Editing a nanobody against maltose O-acetyltransferase

A helical glutamate stood out in the site on maltose O-acetyltransferase from Streptococcus mitis, its negative charge surrounded by basic, acidic and aromatic side chains of a 114-residue nanobody. All the structures and binding effects described here were predicted by computer, and none was measured.

Target sequence: MISEYQKMIAGEVYRPSDPELRALAQASRQKQSAFNKEEDPLKWAEIIKDWFGSTGQNLYINPRLVVNYGVNIHLGENFYSNWNLTMLDVCPIRIGDNAMIGPNCQFLTPLHPLDPQERNSASLLLSEIISGLEEVSLSFLE

Starting nanobody: DVQLQESGGGLVQAGGSLRLSCAASGSISDFEAMGWWRQAPGKEREFVARIMRNGNTYLADSVKGRFTISIDSAENTLALQMNRLKPEDTAVYYCFADRNERYWGQGTQVTVSS

With each chain numbered sequentially, rather than by an antibody scheme, that glutamate was target Glu20. It formed salt bridges with binder Arg50 and Arg102, in the binding loops CDR2 and CDR3. The binder's framework residues Trp37 and Phe47 covered target Pro19, and Phe47 also met Glu20 and Ala23. CDR2 reached further along this helix and across to the target backbone at Asp50, Phe52 and Gly53, while CDR3 lay against the target's N-terminus. Each mutant was made from the running best, initially this design, and compared with it.

1. The first mutant carried F96R, D98T and R102H, and predicted binding worsened greatly. In CDR3, Phe96 had grazed target Glu20, and Asp98 had held a like charge near it. Binder Arg102 had paired with that glutamate and also engaged target Met1, Ser3 and Gln6. The mutant could not be placed reliably. Histidine, shorter and mostly neutral, probably could not keep the salt bridge, although no edit could be blamed separately.

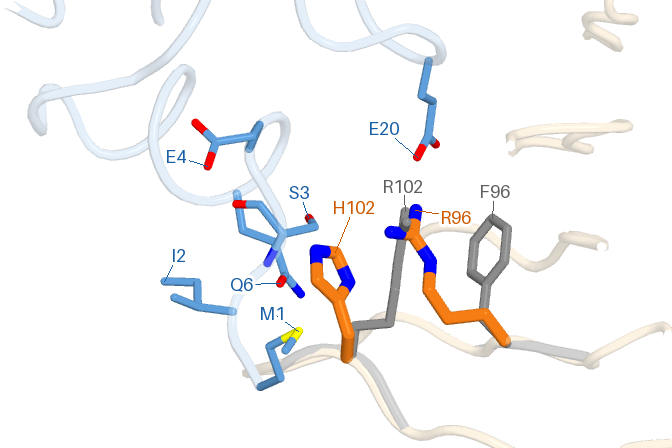
R102H and F96R on the earlier pose near target Met1, Ser3, Gln6 and Glu20, with old side chains gray, new ones orange and target residues blue. These views use one predicted model apiece and draw its polar contacts as dashes; the text counts only contacts that most of the models share.

2. For Y58A, the prediction amounted to a setback. Tyr58 in CDR2 had rested against target Leu24, Ala27 and Val71, a nonpolar patch. No dependable complex emerged with alanine, whose methyl group was presumably too small to cover that surface.

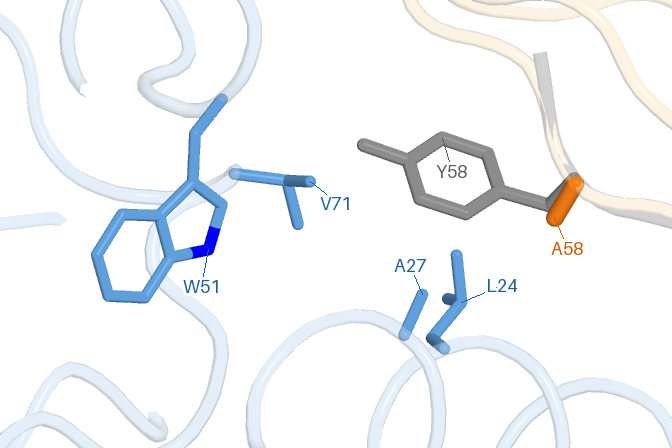
Y58A on the earlier pose, with target Leu24, Ala27, Trp51 and Val71.

3. Consider L59W, D98A and E101D. Relative to the running best, predicted affinity was sharply lowered. Binder Leu59 had brushed target Ala23, and binder Glu101 had hydrogen-bonded to the backbone of target Met1. Removing the binder's Asp98 charge near target Glu20 might have eased repulsion, yet the mutant had no trustworthy placement. The bulky tryptophan or the shortened acid may have outweighed any relief.

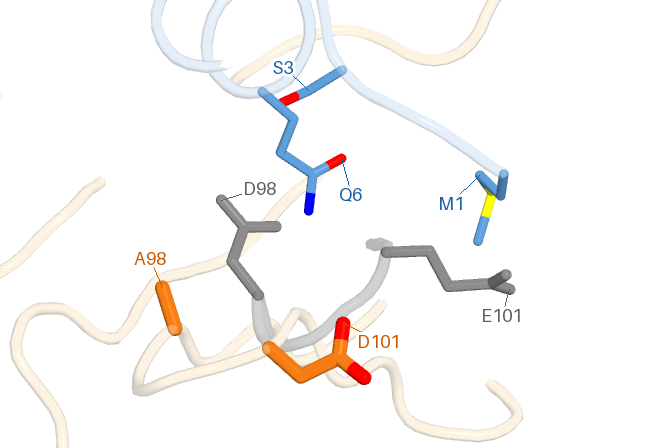
D98A and E101D beside target Met1, Ser3 and Gln6.

4. According to the prediction, F96W made the binder far worse at holding the target. Binder Phe96 had made only glancing contact with target Glu20, so lost contacts hardly explained the result. The mutant's position was uncertain, but the larger ring may have crowded the interface or disturbed the base of CDR3.

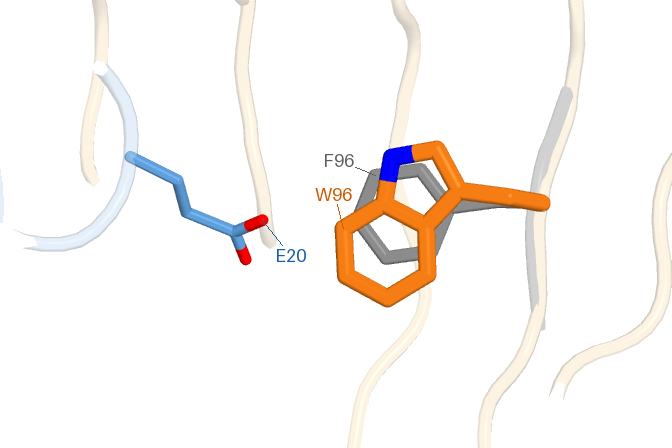
F96W overlaid on the earlier pose beside target Glu20.

5. N54F, N56L, L59I and E101Y gave a much worse binder in the prediction. Binder Asn54 had hydrogen-bonded to the target backbone at Phe52 and Gly53, Asn56 at Asp50, and Glu101 at Met1, whereas binder Leu59 had scarcely met the target. No convincing arrangement remained. Exposed backbone favors polar partners, so trading these for largely hydrophobic side chains was a plausible collective cause.

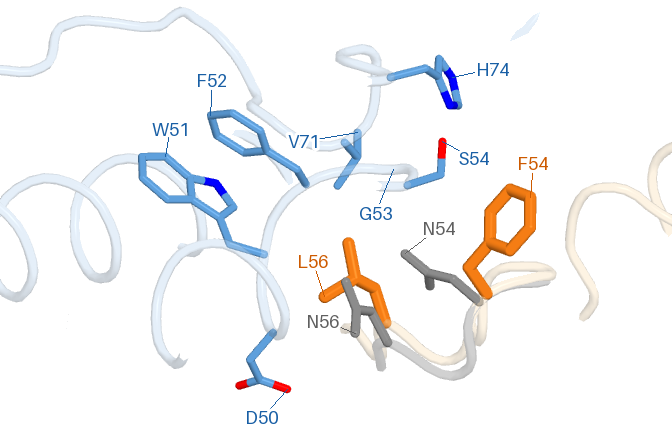
N54F and N56L on the earlier pose, with target Asp50, Trp51, Phe52 and Gly53.

6. Next came R50P, N56Y, Y58R and E101Q, with which computed binding worsened severely. The edits removed binder Arg50, which had contacted target Tyr5 and Glu20, and put a charge where binder Tyr58 had covered the nonpolar patch. They also changed side chains that had bonded to the target backbone at Asp50 and Met1. Proline may have strained the fold as well, but without a reliable complex or separate edits, the causes stayed entangled.

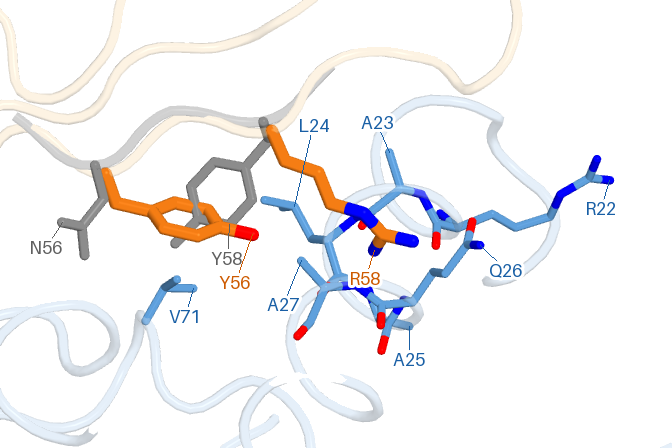
Y58R and N56Y on the earlier pose, near target Ala23, Leu24, Ala27 and Val71.

7. In summary, N56W, N100S and R102Y were a large predicted setback. Binder Asn100 had only skimmed target Gln6, so more seemed at stake in binder Asn56, bonded to the backbone of target Asp50, and binder Arg102. Tyrosine could not replace the latter's charge opposite target Glu20, which may help explain why the mutant found no clear binding position.

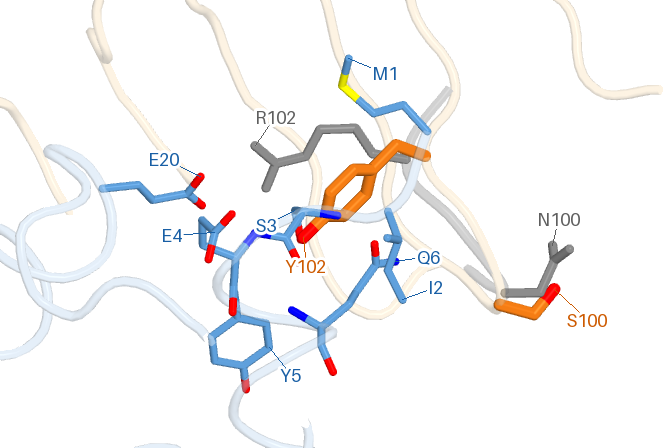
R102Y and N100S on the earlier pose, with target Met1, Ser3, Gln6 and Glu20.

8. Consider Y58F. Predicted affinity was neither appreciably raised nor lowered, and the starting design remained the running best. Binder Phe58 covered target Leu24, Ala27 and Val71 just as tyrosine had. Taken with the alanine mutant, this suggested that the ring did the work and the hydroxyl added little.

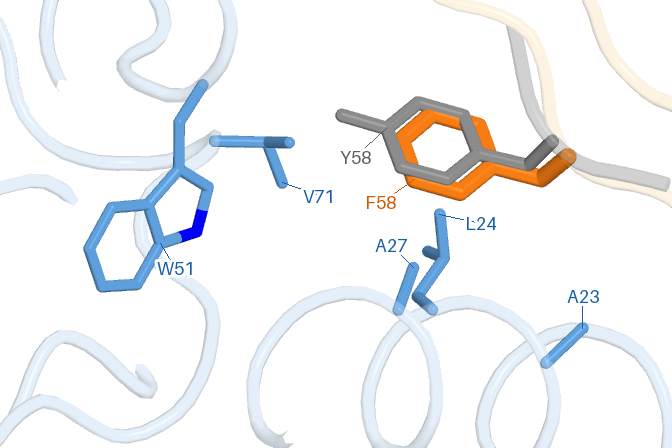
Y58F beside target Ala23, Leu24, Ala27 and Val71.

9. According to the prediction, R50S made the binder better at holding the target, and this mutant became the running best. Serine gave up the salt bridge to target Glu20 and the packing against Tyr5, only grazing Glu20 and Leu24. However, binder Met52 now settled against target Tyr5 and Leu24, and binder Asp98 against target Gln6. Binder Tyr58 lost target Val71, and the backbone of binder Arg102 lost its bond to Gln6. The smaller residue apparently allowed repacking that more than repaid these losses.

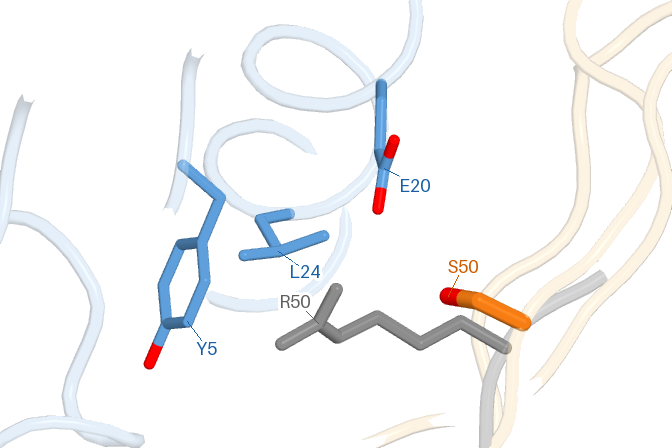
R50S beside target Tyr5, Glu20 and Leu24.

10. N54R, Y58Q and D98N yielded a far poorer binder by calculation, with no credible docking position. Binder Asn54 had bonded to the target backbone at Phe52 and Gly53, while binder Tyr58 and Asp98 had lain against target Leu24 and Ala27, and Gln6, respectively. Polar glutamine probably suited the nonpolar patch badly, though either accompanying edit could have contributed.

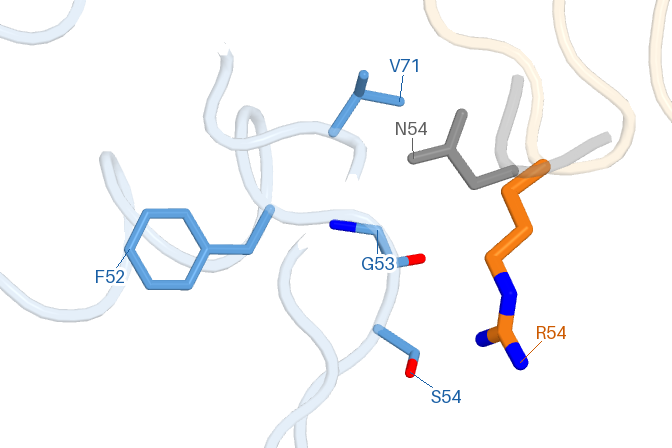
N54R on the earlier pose, near target Phe52, Gly53, Ser54 and Val71.

11. Here the edit was Y58W, and modelled binding worsened greatly. Binder Tyr58 had fitted against target Leu24 and Ala27, but the tryptophan mutant could not be positioned with confidence. Aromatic character alone seemed insufficient: the patch appeared to accept a single six-membered ring more readily than a broad indole.

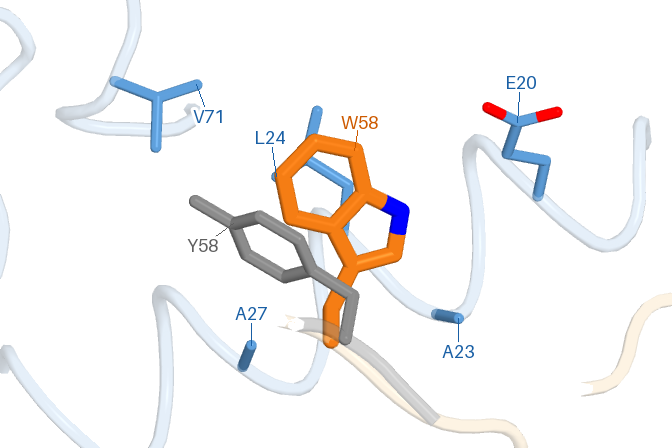
Y58W beside target Ala23, Leu24, Ala27 and Val71.

12. For S50R, N56R, L59P and D98E, the prediction amounted to an improvement, and all were carried into the running best. Restored binder Arg50 regained its salt bridge to target Glu20 and lay against Tyr5 and Leu24. Binder Asn56 had by then been bonding to the backbone of target Trp51; Arg56 bonded along the target backbone from Lys49 to Phe52 and leaned on Asp50 and Trp51. Arginine's reach and hydrogen-bond donors suit such a stretch of carbonyls. Binder Glu98 kept contact with target Gln6 and added a hydrogen bond to Ser3, despite lying near the like charge of Glu20. Binder Pro59, like leucine, only brushed target Ala23. Elsewhere, binder Trp37 gained a hydrogen bond to target Glu20 and binder Tyr58 recovered target Val71, while binder Met52 and Asn54 lost target Leu24 and Phe52, respectively. The gain could be credited only to the combination.

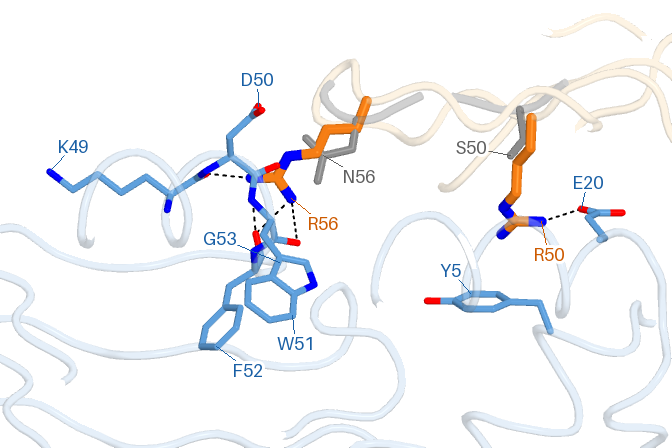
N56R and S50R with target Tyr5, Glu20 and Lys49 through Gly53.

13. Consider R56A. Relative to the running best, expected affinity was greatly lowered. Binder Ala56 hardly reached target Asp50, and arginine's backbone bonds and packing were gone. Binder Asn54 regained its bond to target Phe52, evidently without compensating. This single edit showed that the side chain at binder position 56 mattered, but did not separate packing from hydrogen bonding.

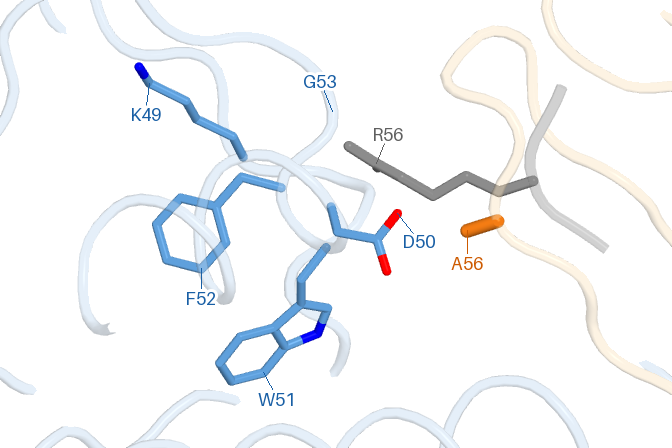
R56A beside target Lys49 through Gly53.

14. According to the prediction, I28V, R56H and F96P made the binder better at holding the target, and together they entered the running best. Binder His56 kept the packing against target Asp50 and Trp51 without arginine's hydrogen bonds, hinting that covering this surface was what alanine had lacked. Binder Pro96 had no steady target contact, and position 28 in CDR1 had none before or after. Binder Trp37 exchanged its contact with target Pro19 and hydrogen bond to Glu20 for packing against Glu20, and binder Met52 took over target Val71 from binder Tyr58. Proline may have reshaped CDR3, but the contacts did not reveal which edit helped.

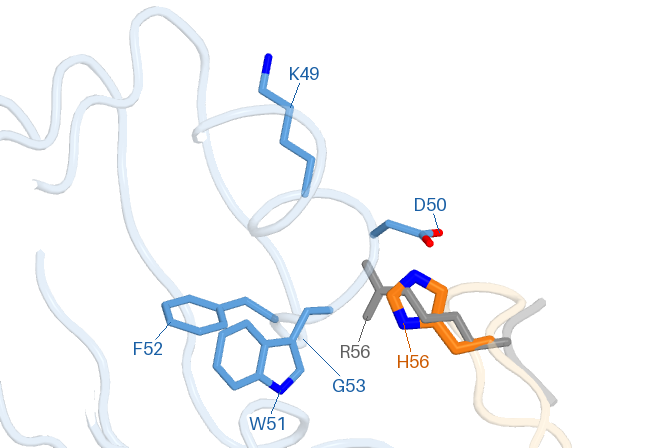
R56H beside target Lys49 through Gly53.

15. N54Y, H56T, R99I and E101D produced a much weaker binder in the prediction. Binder Asn54 and Glu101 had bonded to the target backbone at Gly53 and Met1, and binder His56 had covered target Asp50 and Trp51. Binder Arg99 had bonded to target Gln6 through its own backbone, which isoleucine could in principle still do. No secure placement emerged, so altered reach at the other positions remained only a possible explanation.

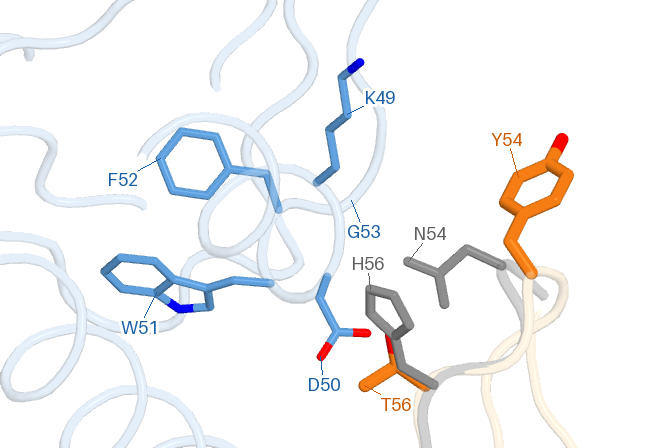
H56T and N54Y on the earlier pose, with target Lys49 through Gly53.

16. With E98R, R99M, N100D and R102N, predicted binding worsened sharply. These CDR3 residues had lain along target Met1, Ile2, Ser3 and Gln6, and the mutant gave no well-defined complex. Losing binder Glu98's hydrogen bond to target Ser3 and binder Arg102's salt bridge to target Glu20 probably contributed, and a new arginine near that glutamate did not rescue the combination.

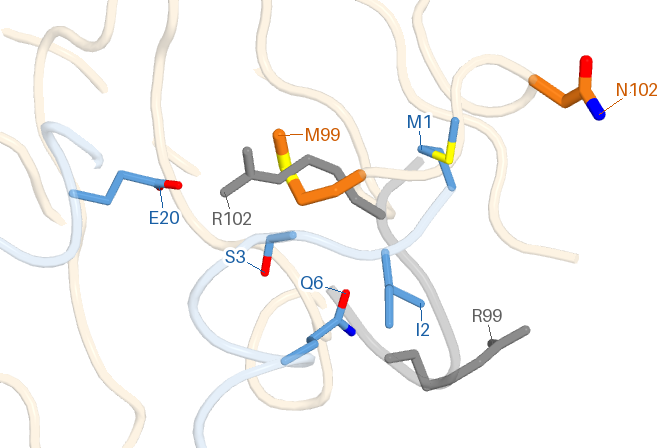
R99M and R102N on the earlier pose, with target Met1, Ser3, Gln6 and Glu20.

The best design overall was mutant 14, which was predicted to bind far better than the start. It carried I28V, N56H, L59P, F96P and D98E, with position 50 back at arginine.

Final nanobody: DVQLQESGGGLVQAGGSLRLSCAASGSVSDFEAMGWWRQAPGKEREFVARIMRNGHTYPADSVKGRFTISIDSAENTLALQMNRLKPEDTAVYYCPAERNERYWGQGTQVTVSS

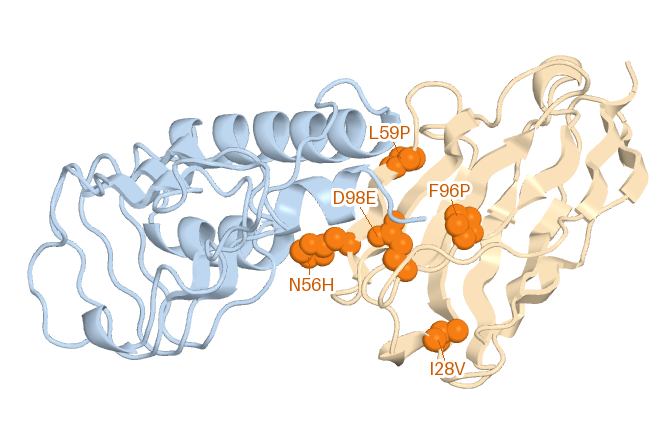
The final complex, with the target pale blue, the binder pale orange and side chains differing from the start as orange spheres.

Along the target helix, the predictions favored tyrosine or phenylalanine at binder position 58 over target Leu24 and Ala27. Binder Trp37, Phe47 and Met52 supplied further packing, although they were never edited. Target Glu20 was paired with binder Arg50 and Arg102. Arg50 was dispensable in one setting, whereas every mutant lacking Arg102 fared badly, always alongside other edits.

Beyond the helix, the predictions favored a side chain at binder position 56 able to cover target Asp50 and Trp51, such as histidine or arginine. The best design also offered polar partners: binder Asn54 for the backbone of target Gly53, and binder Glu98 and Glu101 for the target's N-terminus. The clearest choices to avoid were alanine at binder positions 56 or 58 and tryptophan at 58 or 96, with more tentative evidence against replacing Asn54, Glu101 or Arg102.